The starting design was a 63-residue minibinder modelled against spermine/spermidine acetyltransferase from Eubacteriales, an enzyme that moves acetyl groups onto polyamines. Its third helix lay along the target, with loop residues reaching out at either side. Every structure and every effect on binding described here was computed by a structure prediction model scoring the interface, and nothing was measured.

Target sequence: MKIRRAAGDELLELWGYENIHTASANAKFFCDNITRGNTEFWTLDYDGELIGELYAFYDLEDKDFADGKKTAYLCAFRVRTDFRGQGLGTKLICHVIEHIKDLGYQRISIGVDTTDMANIRLYERLGFTIKVKECTEDPCDRDENMQPRSCPCFWLLYKEV
Starting design: MYSLEEIVEGVEEYLKNNPSSLTEEELVDLIDKVDNGKISYSKLSDEEFDAASSFLDKMDGVY

Computed backbone of the complex, before any changes:
């Protein structure tokens, strides 16, 4: 088991796309941002099999999420179902939190559905205790017109580091 | 937050399947503190981290 950064072509394979040209607008958005150095794709690599993912965005149009200097945004956090409940997800997010802190950021933001009590508890345990605002659009979830997709109400939370 | 009863029961089950240098009382105290945000994962030894993260991730059922 290895925690490492991964490339955009690994994202495409993990999300089930043959190449960037056939990928969704959202996948293109992530890949473009990885190429530009605005996004880090962190993975749990189990002998070449990517079983977990977490993305850090450093500068977004909504500066409450990520402002390129003090605040970085974590999103799209997933662990493959058969690997859950083993501490691997916590290991991944803790690794990335320390990485962002080492880069000199002062805050990390994350989004959580206002009704997802398990995730709210998990994020609060990790120190994401400051409710910044209620959101209905995620700048890192794009529709096919490359616009932020409307989504169920979620809290933007901060952790100070 | 999990209740102390939930943590004790979970730790008893955890210890049946996971050898540990930590006692039941030490694990219960550790997990309670981590669950309540009173101690950060970054302050834990490798063994403490593995125990607390495995326990709490399993109880949460999300990651």
């Amino acid at each position: 088991m290895k925690i490492r950064r991964a490339a955009g072509d690994e994202l495409l394979e993990l999300w089930g796309y043959e190449n960037i040209h056939t990928a969704s607008a959202n996948a293109k958005f992530f890949c473009d941002n990885i190429t530009r150095g605005n996004t880090e794709f962190w993975t749990l690599d189990y002998d070449g099999e990517l079983i977990g993912e977490l993305y850090a965005f450093y500068d977004l149009e909504d500066k409450d999420f990520a402002d390129g200097k003090k605040t970085a945004y974590l999103c799209a956090f997933r662990v493959r179902t058969d690997f859950r409940g083993q501490g691997l997800g916590t290991k991944l997010i803790c690794h990335v939190i320390e990485h962002i802190k080492d880069l000199g950021y002062q805050r990390i933001s994350i989004g959580v559905d206002t009704t997802d009590m398990a995730n709210i508890r998990l994020y609060e345990r990790l120190g994401f205790t400051i409710k910044v605002k209620e959101c209905t659009e995620d700048p890192c979830d794009r529709d096919e017109n490359m616009q932020p997709r409307s989504c169920p109400c979620f809290w933007l939370l901060y952790k100070e580091v | 937050m999990y209740s102390l009863e939930e943590i004790v029961e979970g730790v008893e089950e955890y210890l049946k399947n996971n050898p540990s240098s930590l006692t039941e009382e030490e694990l219960v105290d550790l997990i309670d503190k981590v669950d309540n945000g009173k101690i950060s994962y970054s302050k834990l030894s490798d063994e403490e981290f593995d125990a607390a993260s495995s326990f709490l991730d399993k109880m949460d059922g999300v990651y």

The surface it sat on mixes three features. There is a glycine-rich loop (G85, Q86, G87), a helix start with T90, K91 and C94, and a basic patch made by R121 and R125. Facing these, the binder used aromatics (Y41, F49, Y63), acids (D35, D57, D60) and small polar residues (S53, S54). Each variant below was built on the best design so far, which at first was the start itself.

The first variant carried L56S, D57H and Y63I. On helix 3, L56 lay against the target's R125, while D57 hydrogen-bonded T90 and the backbones of G87 and T90. Y63, in the C-terminal loop, sat against F77, V79, N119 and L122 and hydrogen-bonded N119 and Y123. Relative to the best design so far, the trio was predicted to strongly disfavor complex formation with the target. None of the new side chains was placed reliably. One likely factor is that isoleucine cannot make the hydrogen bonds of Y63.

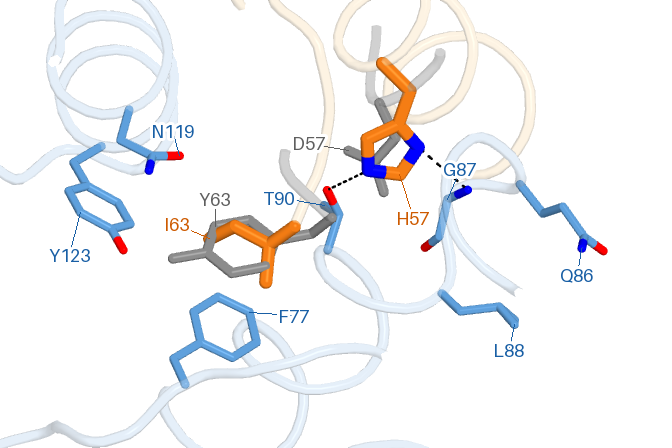
Close-up of Y63I and D57H, old side chains gray, new ones orange, and target residues including N119, Y123, G87 and T90 blue. Throughout, dashed lines are the polar contacts of just the one model drawn; the text counts only contacts that most of the models share.

Next came Y41T, K58Y and D60Y. Y41, in the loop before helix 3, covered the target's T90, C94 and L126. K58 rested on G85, and D60 formed salt bridges with R121 and R125. In our computational screen, this variant was predicted to weaken binding by a wide margin. The model gave no trustworthy contacts for the replacements. Tyrosine has no negative charge to offer the two arginines, which probably hurt at position 60.

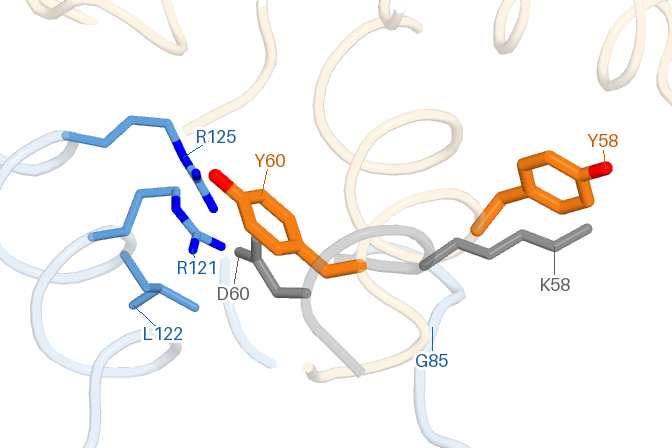
Close-up of D60Y and K58Y, laid onto the earlier design's pose, with target residues G85, R121, L122 and R125.

The next variant paired F49L with S53Q, both on helix 3. F49 nestled against the target's T90, K91 and C94, and S53 touched T90. Swap in F49L and S53Q and the model expects a much weaker binder. Where the new side chains would settle was unclear. Leucine lacks the aromatic ring and glutamine is bulkier than serine, so either change may have disturbed the fit around T90.

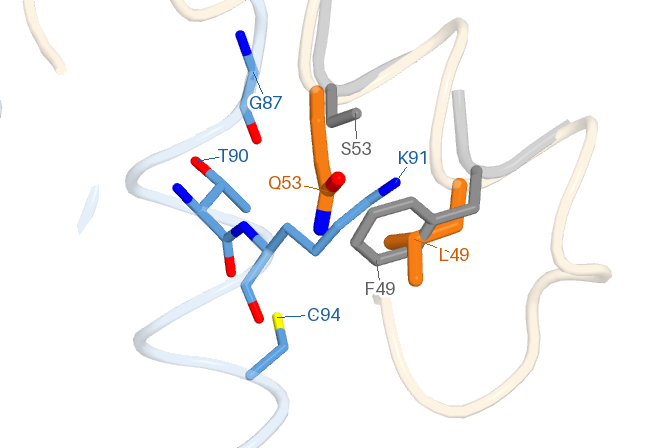
Close-up of S53Q and F49L beside target residues G87, T90, K91 and C94.

M1F, K58P and Y63H were tried together next. M1 only grazed the target's R121, K58 sat on G85, and Y63 held its pocket of F77, V79, N119 and L122 with hydrogen bonds to N119 and Y123. Relative to the best design so far, these mutations were predicted to strongly disfavor complex formation with the target. No new contact could be assigned. Proline tends to break helices, so K58P may have disrupted helix 3 itself.

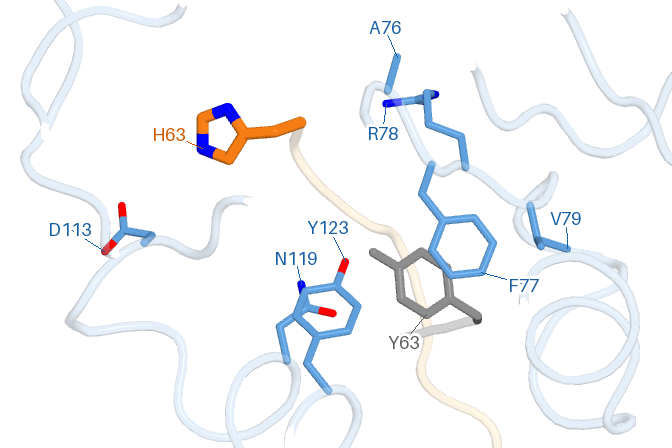
Close-up of Y63H, laid onto the earlier design's pose, with target residues including F77, V79, N119 and Y123.

Another variant held Y2W, S42H and D60N. Y2, near the N-terminus, leaned on the target's R121, S42 came just within reach of E98, and D60 bridged R121 and R125. In our computational screen, the combination was predicted to weaken binding greatly. The model was not sure of any replacement's position. Asparagine is neutral, so the loss of D60's charge beside two arginines is a reasonable suspect.

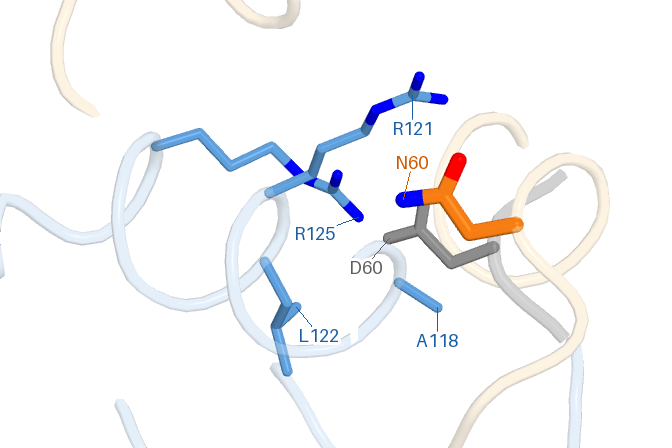
Close-up of D60N with target residues A118, R121, L122 and R125.

F49I and D57T followed. F49 covered the target's T90, K91 and C94, and D57 worked the G85–T90 stretch with its hydrogen bonds to G87 and T90. Swap in F49I and D57T and the binder is predicted to end up far weaker. Neither new side chain had a dependable position. Isoleucine brings no aromatic ring and threonine no charge, though the pair cannot show which loss mattered more.

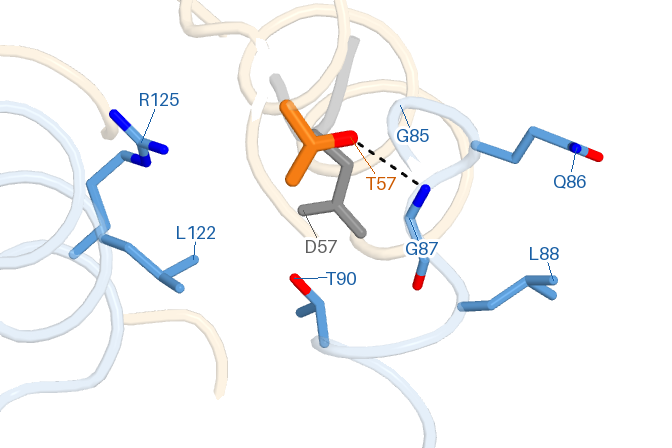
Close-up of D57T with target residues including G85, G87, L88 and T90.

The next variant joined S54G and L56F. S54 hydrogen-bonded the backbone of the target's Q86, and L56 lay on R125. Relative to the best design so far, the pair was predicted to disfavor complex formation with the target, a plain loss rather than a large one. The new contacts were not resolved. Glycine has no side chain with which to make S54's hydrogen bond, and it also loosens helices, so it may have been the costlier half.

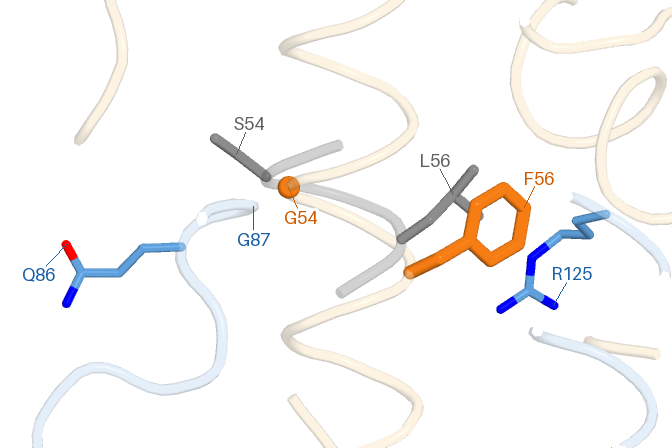
Close-up of S54G and L56F with target residues Q86, G87 and R125.

S40G, S42D and D57E came next. S40 had no lasting contact with the target, S42 lay near E98, and D57 held G87 and T90. In our computational screen, this variant was predicted to strengthen binding, and all three mutations were carried forward. E57 kept the old contacts and added hydrogen bonds to the backbones of Q86 and G89, which its longer acidic side chain may have made possible. Y63 gained a backbone pairing with G85, while S54 lost its bond to Q86. D42 sat near the like-charged E98, so it is not an obvious contributor.

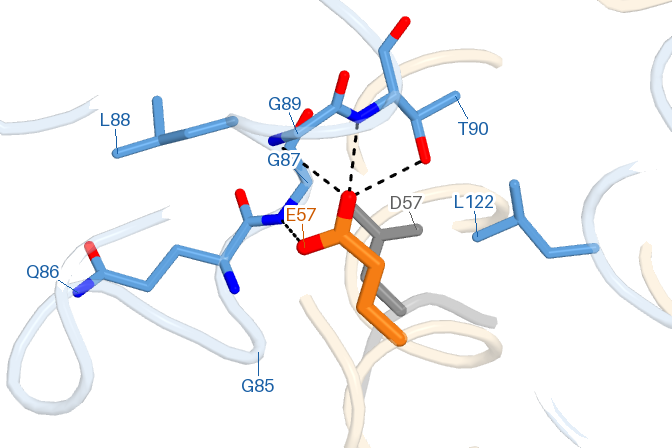
Close-up of D57E with target residues including Q86, G87, G89 and T90.

On that new background, F49T was combined with L56E. F49 still covered the target's T90, K91 and C94, and L56 still lay on R125. Swap in F49T and L56E and the model expects a much weaker binder. No contact was confidently modelled for either replacement. A glutamate near R125 looks sensible on charge, so the likelier problem is threonine, which is too small to fill the space of a phenylalanine.

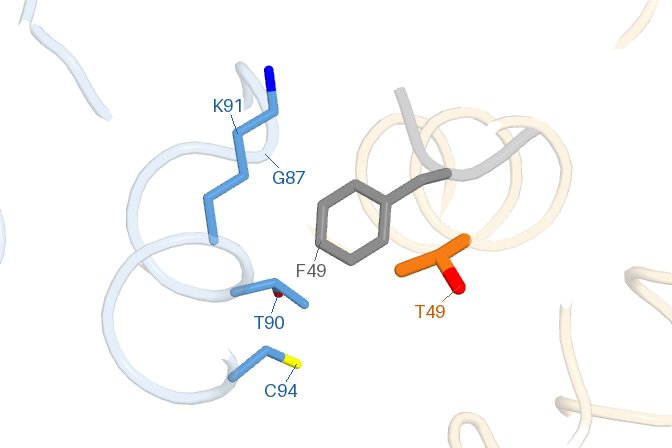
Close-up of F49T with target residues G87, T90, K91 and C94.

Then came F49W and E57I. F49 held its usual trio of target residues, and E57 its network of hydrogen bonds from Q86 to T90. Relative to the best design so far, the pair was predicted to strongly disfavor complex formation with the target. The placement of both new residues was uncertain. Isoleucine cannot hydrogen-bond through its side chain, so that network would be lost. Tryptophan is aromatic but larger, and may not have fitted.

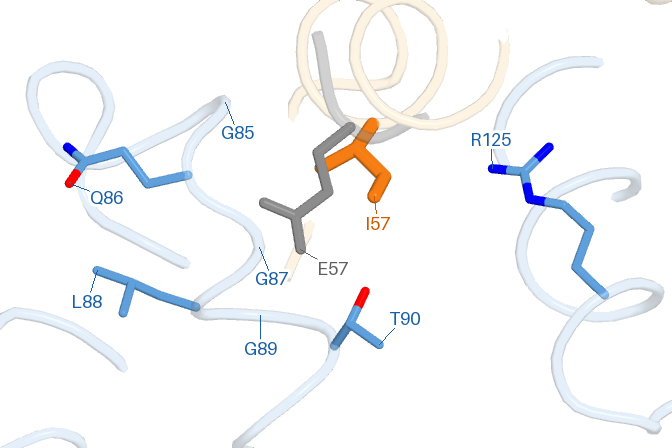
Close-up of E57I with target residues including Q86, G87, G89 and T90.

Y41F, S53D and L56Y were made together. Y41 covered the target's T90, C94 and L126, S53 touched T90, and L56 lay on R125. In our computational screen, the trio was predicted to weaken binding severely. The model left the new contacts undefined. Y41F removes only a hydroxyl, while S53D puts a charge where a small neutral residue had been, but the variant cannot separate them.

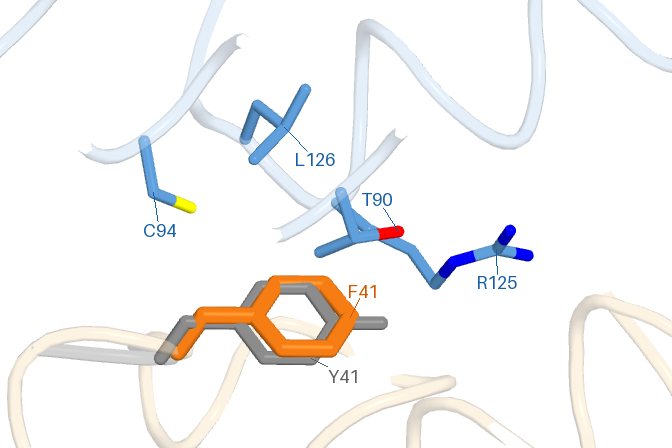
Close-up of Y41F, laid onto the earlier design's pose, with target residues T90, C94, R125 and L126.

The next variant held D29S, S53A and L56F. D29, on helix 2, had no lasting contact with the target, S53 touched T90, and L56 lay on R125. Swap in these three and the binder is predicted to end up stronger, so they joined the best design so far. A53 now reached G87 as well as T90, and F56 lay on R125, where an aromatic ring can sit well against an arginine. D35 added a salt bridge and a backbone hydrogen bond to R121, and Y41 reached R125. In exchange, Y2 and D60 lost their polar contacts with R121, and Y63 its bond to N119.

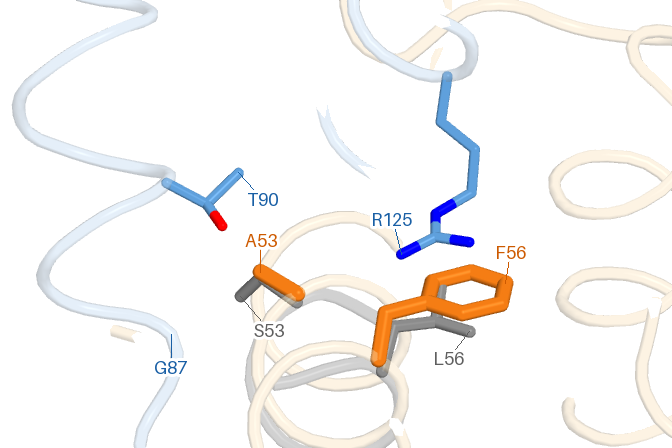
Close-up of S53A and L56F with target residues G87, T90 and R125.

F49L returned, this time with D50F and V62S. F49 covered the target's T90, K91 and C94, D50 formed a salt bridge with K91, and V62, in the C-terminal loop, brushed A118, N119 and L122. Relative to the best design so far, the trio was predicted to disfavor complex formation with the target, again a plain loss. L49 made only slight contact with T90 and C94, F50 covered K91 without a salt bridge, and S62 touched A118 and L122. D35 also lost its salt bridge to R125. Less contact at 49 and a lost charge pair at 50 both fit the result.

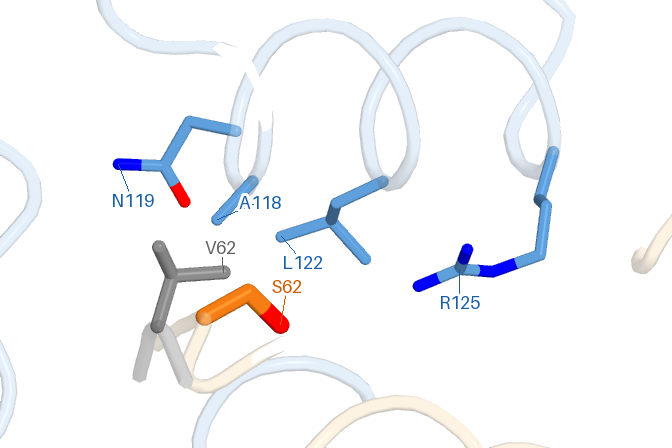
Close-up of V62S with target residues A118, N119, L122 and R125.

F49E and E57Q were tried next. F49 filled its place by T90, K91 and C94 of the target, and E57 hydrogen-bonded along the Q86–T90 backbone. In our computational screen, the pair was predicted to weaken binding by a large amount. Nothing could be said with confidence about the new contacts. Glutamate's charge sits poorly in a spot that had held a greasy ring, K91 notwithstanding. Glutamine can still hydrogen-bond but has lost the negative charge.

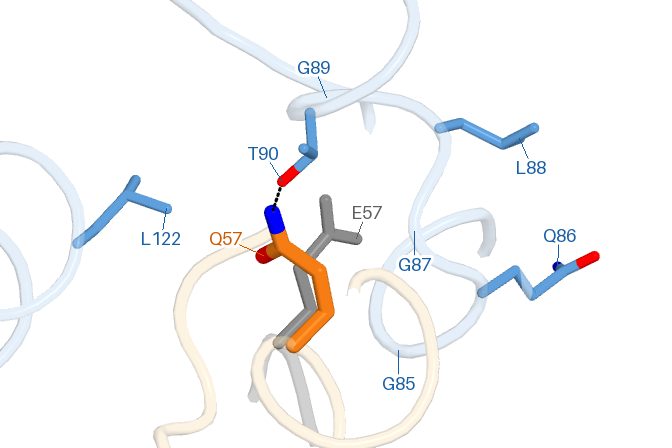
Close-up of E57Q with target residues including Q86, G87, G89 and T90.

K38E was paired with S54T. K38, in the loop after helix 2, had no lasting contact with the target, while S54 touched Q86 and hydrogen-bonded the backbone of G85. Swap in K38E and S54T and the model expects a stronger binder, and both were kept. E38 still touched nothing. T54 stayed against Q86 and now hydrogen-bonded that residue's backbone. Threonine keeps serine's hydroxyl and adds a methyl group, which may have helped, though the contacts do not explain what K38E did.

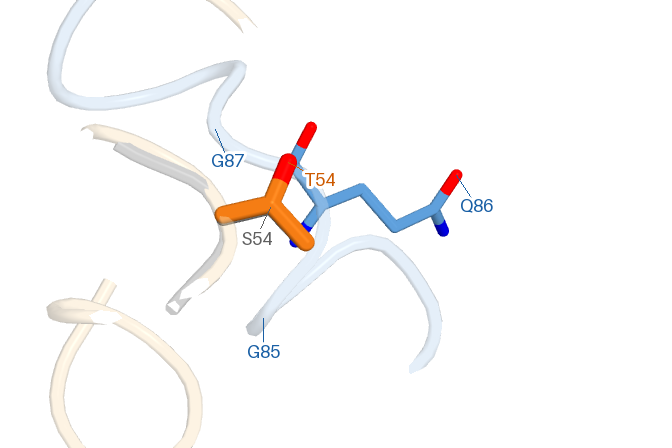
Close-up of S54T with target residues G85, Q86 and G87.

The next variant combined Y41R, F49R and F56L. Y41 covered the target's T90, C94, R125 and L126, F49 covered T90, K91 and C94, and F56 lay on R125. Relative to the best design so far, these mutations were predicted to strongly disfavor complex formation with the target. The new side chains had no reliable placement. Two added arginines close to K91 and R125 would be expected to repel them.

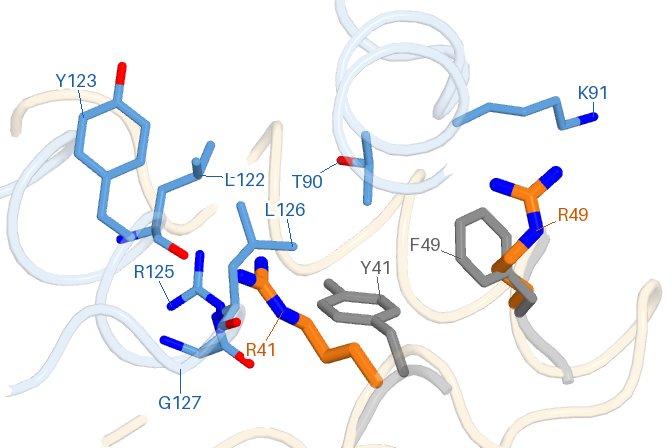
Close-up of Y41R and F49R, laid onto the earlier design's pose, with target residues including K91, R125 and L126.

Y41F came back with V62A. Y41 lay against the target's T90, C94, R125 and L126, and V62 brushed A118, N119 and L122. In our computational screen, the pair was predicted to weaken binding greatly. F41 kept T90, R125 and L126 but lost C94, and A62 made only light contact. Y63 shifted too, giving up its hydrogen bond to Y123 and its backbone pairing with G85. Alanine's smaller side chain may have anchored the C-terminal loop less well.

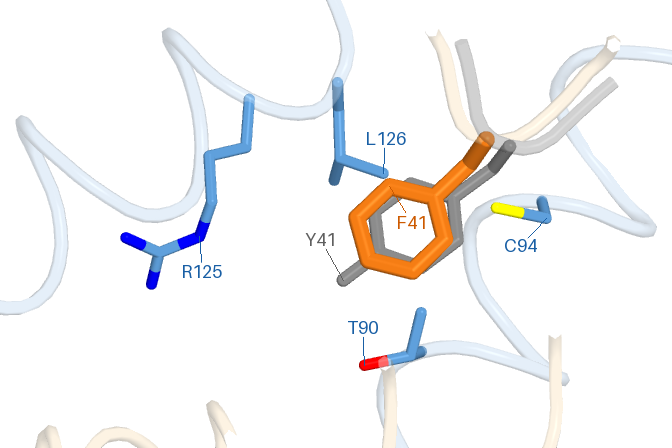
Close-up of Y41F made alongside V62A, with target residues T90, C94, R125 and L126.

D35E, Y41F and F56Y were then combined. D35, on helix 2, formed salt bridges with the target's R121 and R125 and a backbone hydrogen bond to R121. Y41 and F56 both touched R125. Swap in this trio and the binder is predicted to end up much weaker. E35 merely skimmed R125, F41 kept only T90 and L126, and Y56 still lay on R125. Glutamate has the same charge as aspartate but is longer, so the lost salt bridges may reflect length.

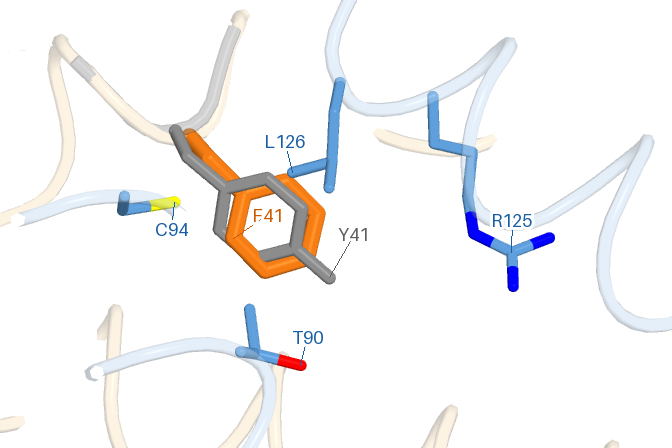
Close-up of Y41F made alongside D35E and F56Y, with target residues T90, C94, R125 and L126.

The last variant held D35W, F49Y and F56E. D35 bridged the target's R121 and R125, F49 covered T90, K91 and C94, and F56 lay on R125. Relative to the best design so far, it was predicted to strongly disfavor complex formation with the target. No new contact was modelled with confidence. Tryptophan cannot replace D35's charge beside two arginines, and tyrosine adds a polar hydroxyl where F49 had none.

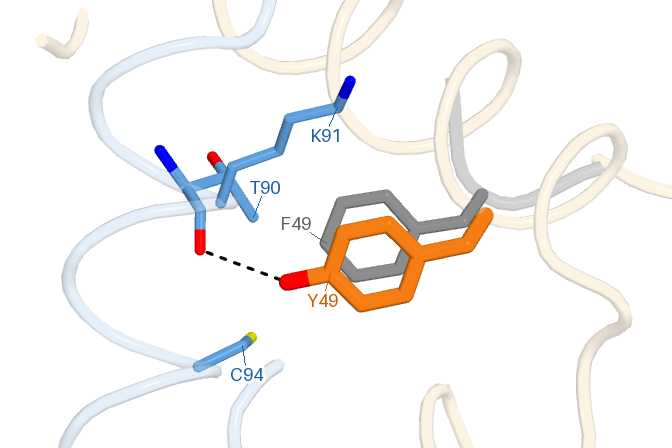
Close-up of F49Y with target residues T90, K91 and C94.

The overall best was therefore the design carrying D29S, K38E, S40G, S42D, S53A, S54T, L56F and D57E, predicted to bind far more strongly than the start.

Final design: MYSLEEIVEGVEEYLKNNPSSLTEEELVSLIDKVDNGEIGYDKLSDEEFDAAATFFEKMDGVY

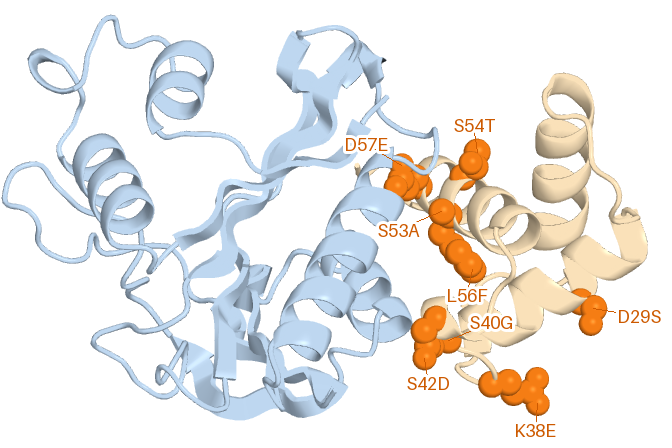
The whole final complex, target pale blue and binder pale orange, with side chains that differ from the start as orange spheres.

For this target, the predictions favor a binder whose third helix carries most of the interface. Position 49 wants phenylalanine against T90, K91 and C94. Smaller, larger, polar and charged replacements all sat in losing variants, though always with company. Position 57 wants glutamate, to hydrogen-bond along Q86–T90; neutral replacements and histidine appeared only in losses. Position 53 seems to want something small, such as alanine, and 54 a hydroxyl, preferably threonine's. Phenylalanine at 56 suits R125, but it featured in one loss as well as one gain, so its own share is uncertain.

Around the basic patch, the predictions favor keeping aspartate at 35 and 60, and at 50 beside K91. In the loops, tyrosine looks best at 41 and 63, and valine at 62, although none of these was tested alone. What to avoid is added positive charge near K91 and R125, glycine or proline within helix 3, and trading the acids for neutral residues. The gains that came with changes at 29, 38, 40 and 42 can't be credited to those positions, because the contacts give them no clear role.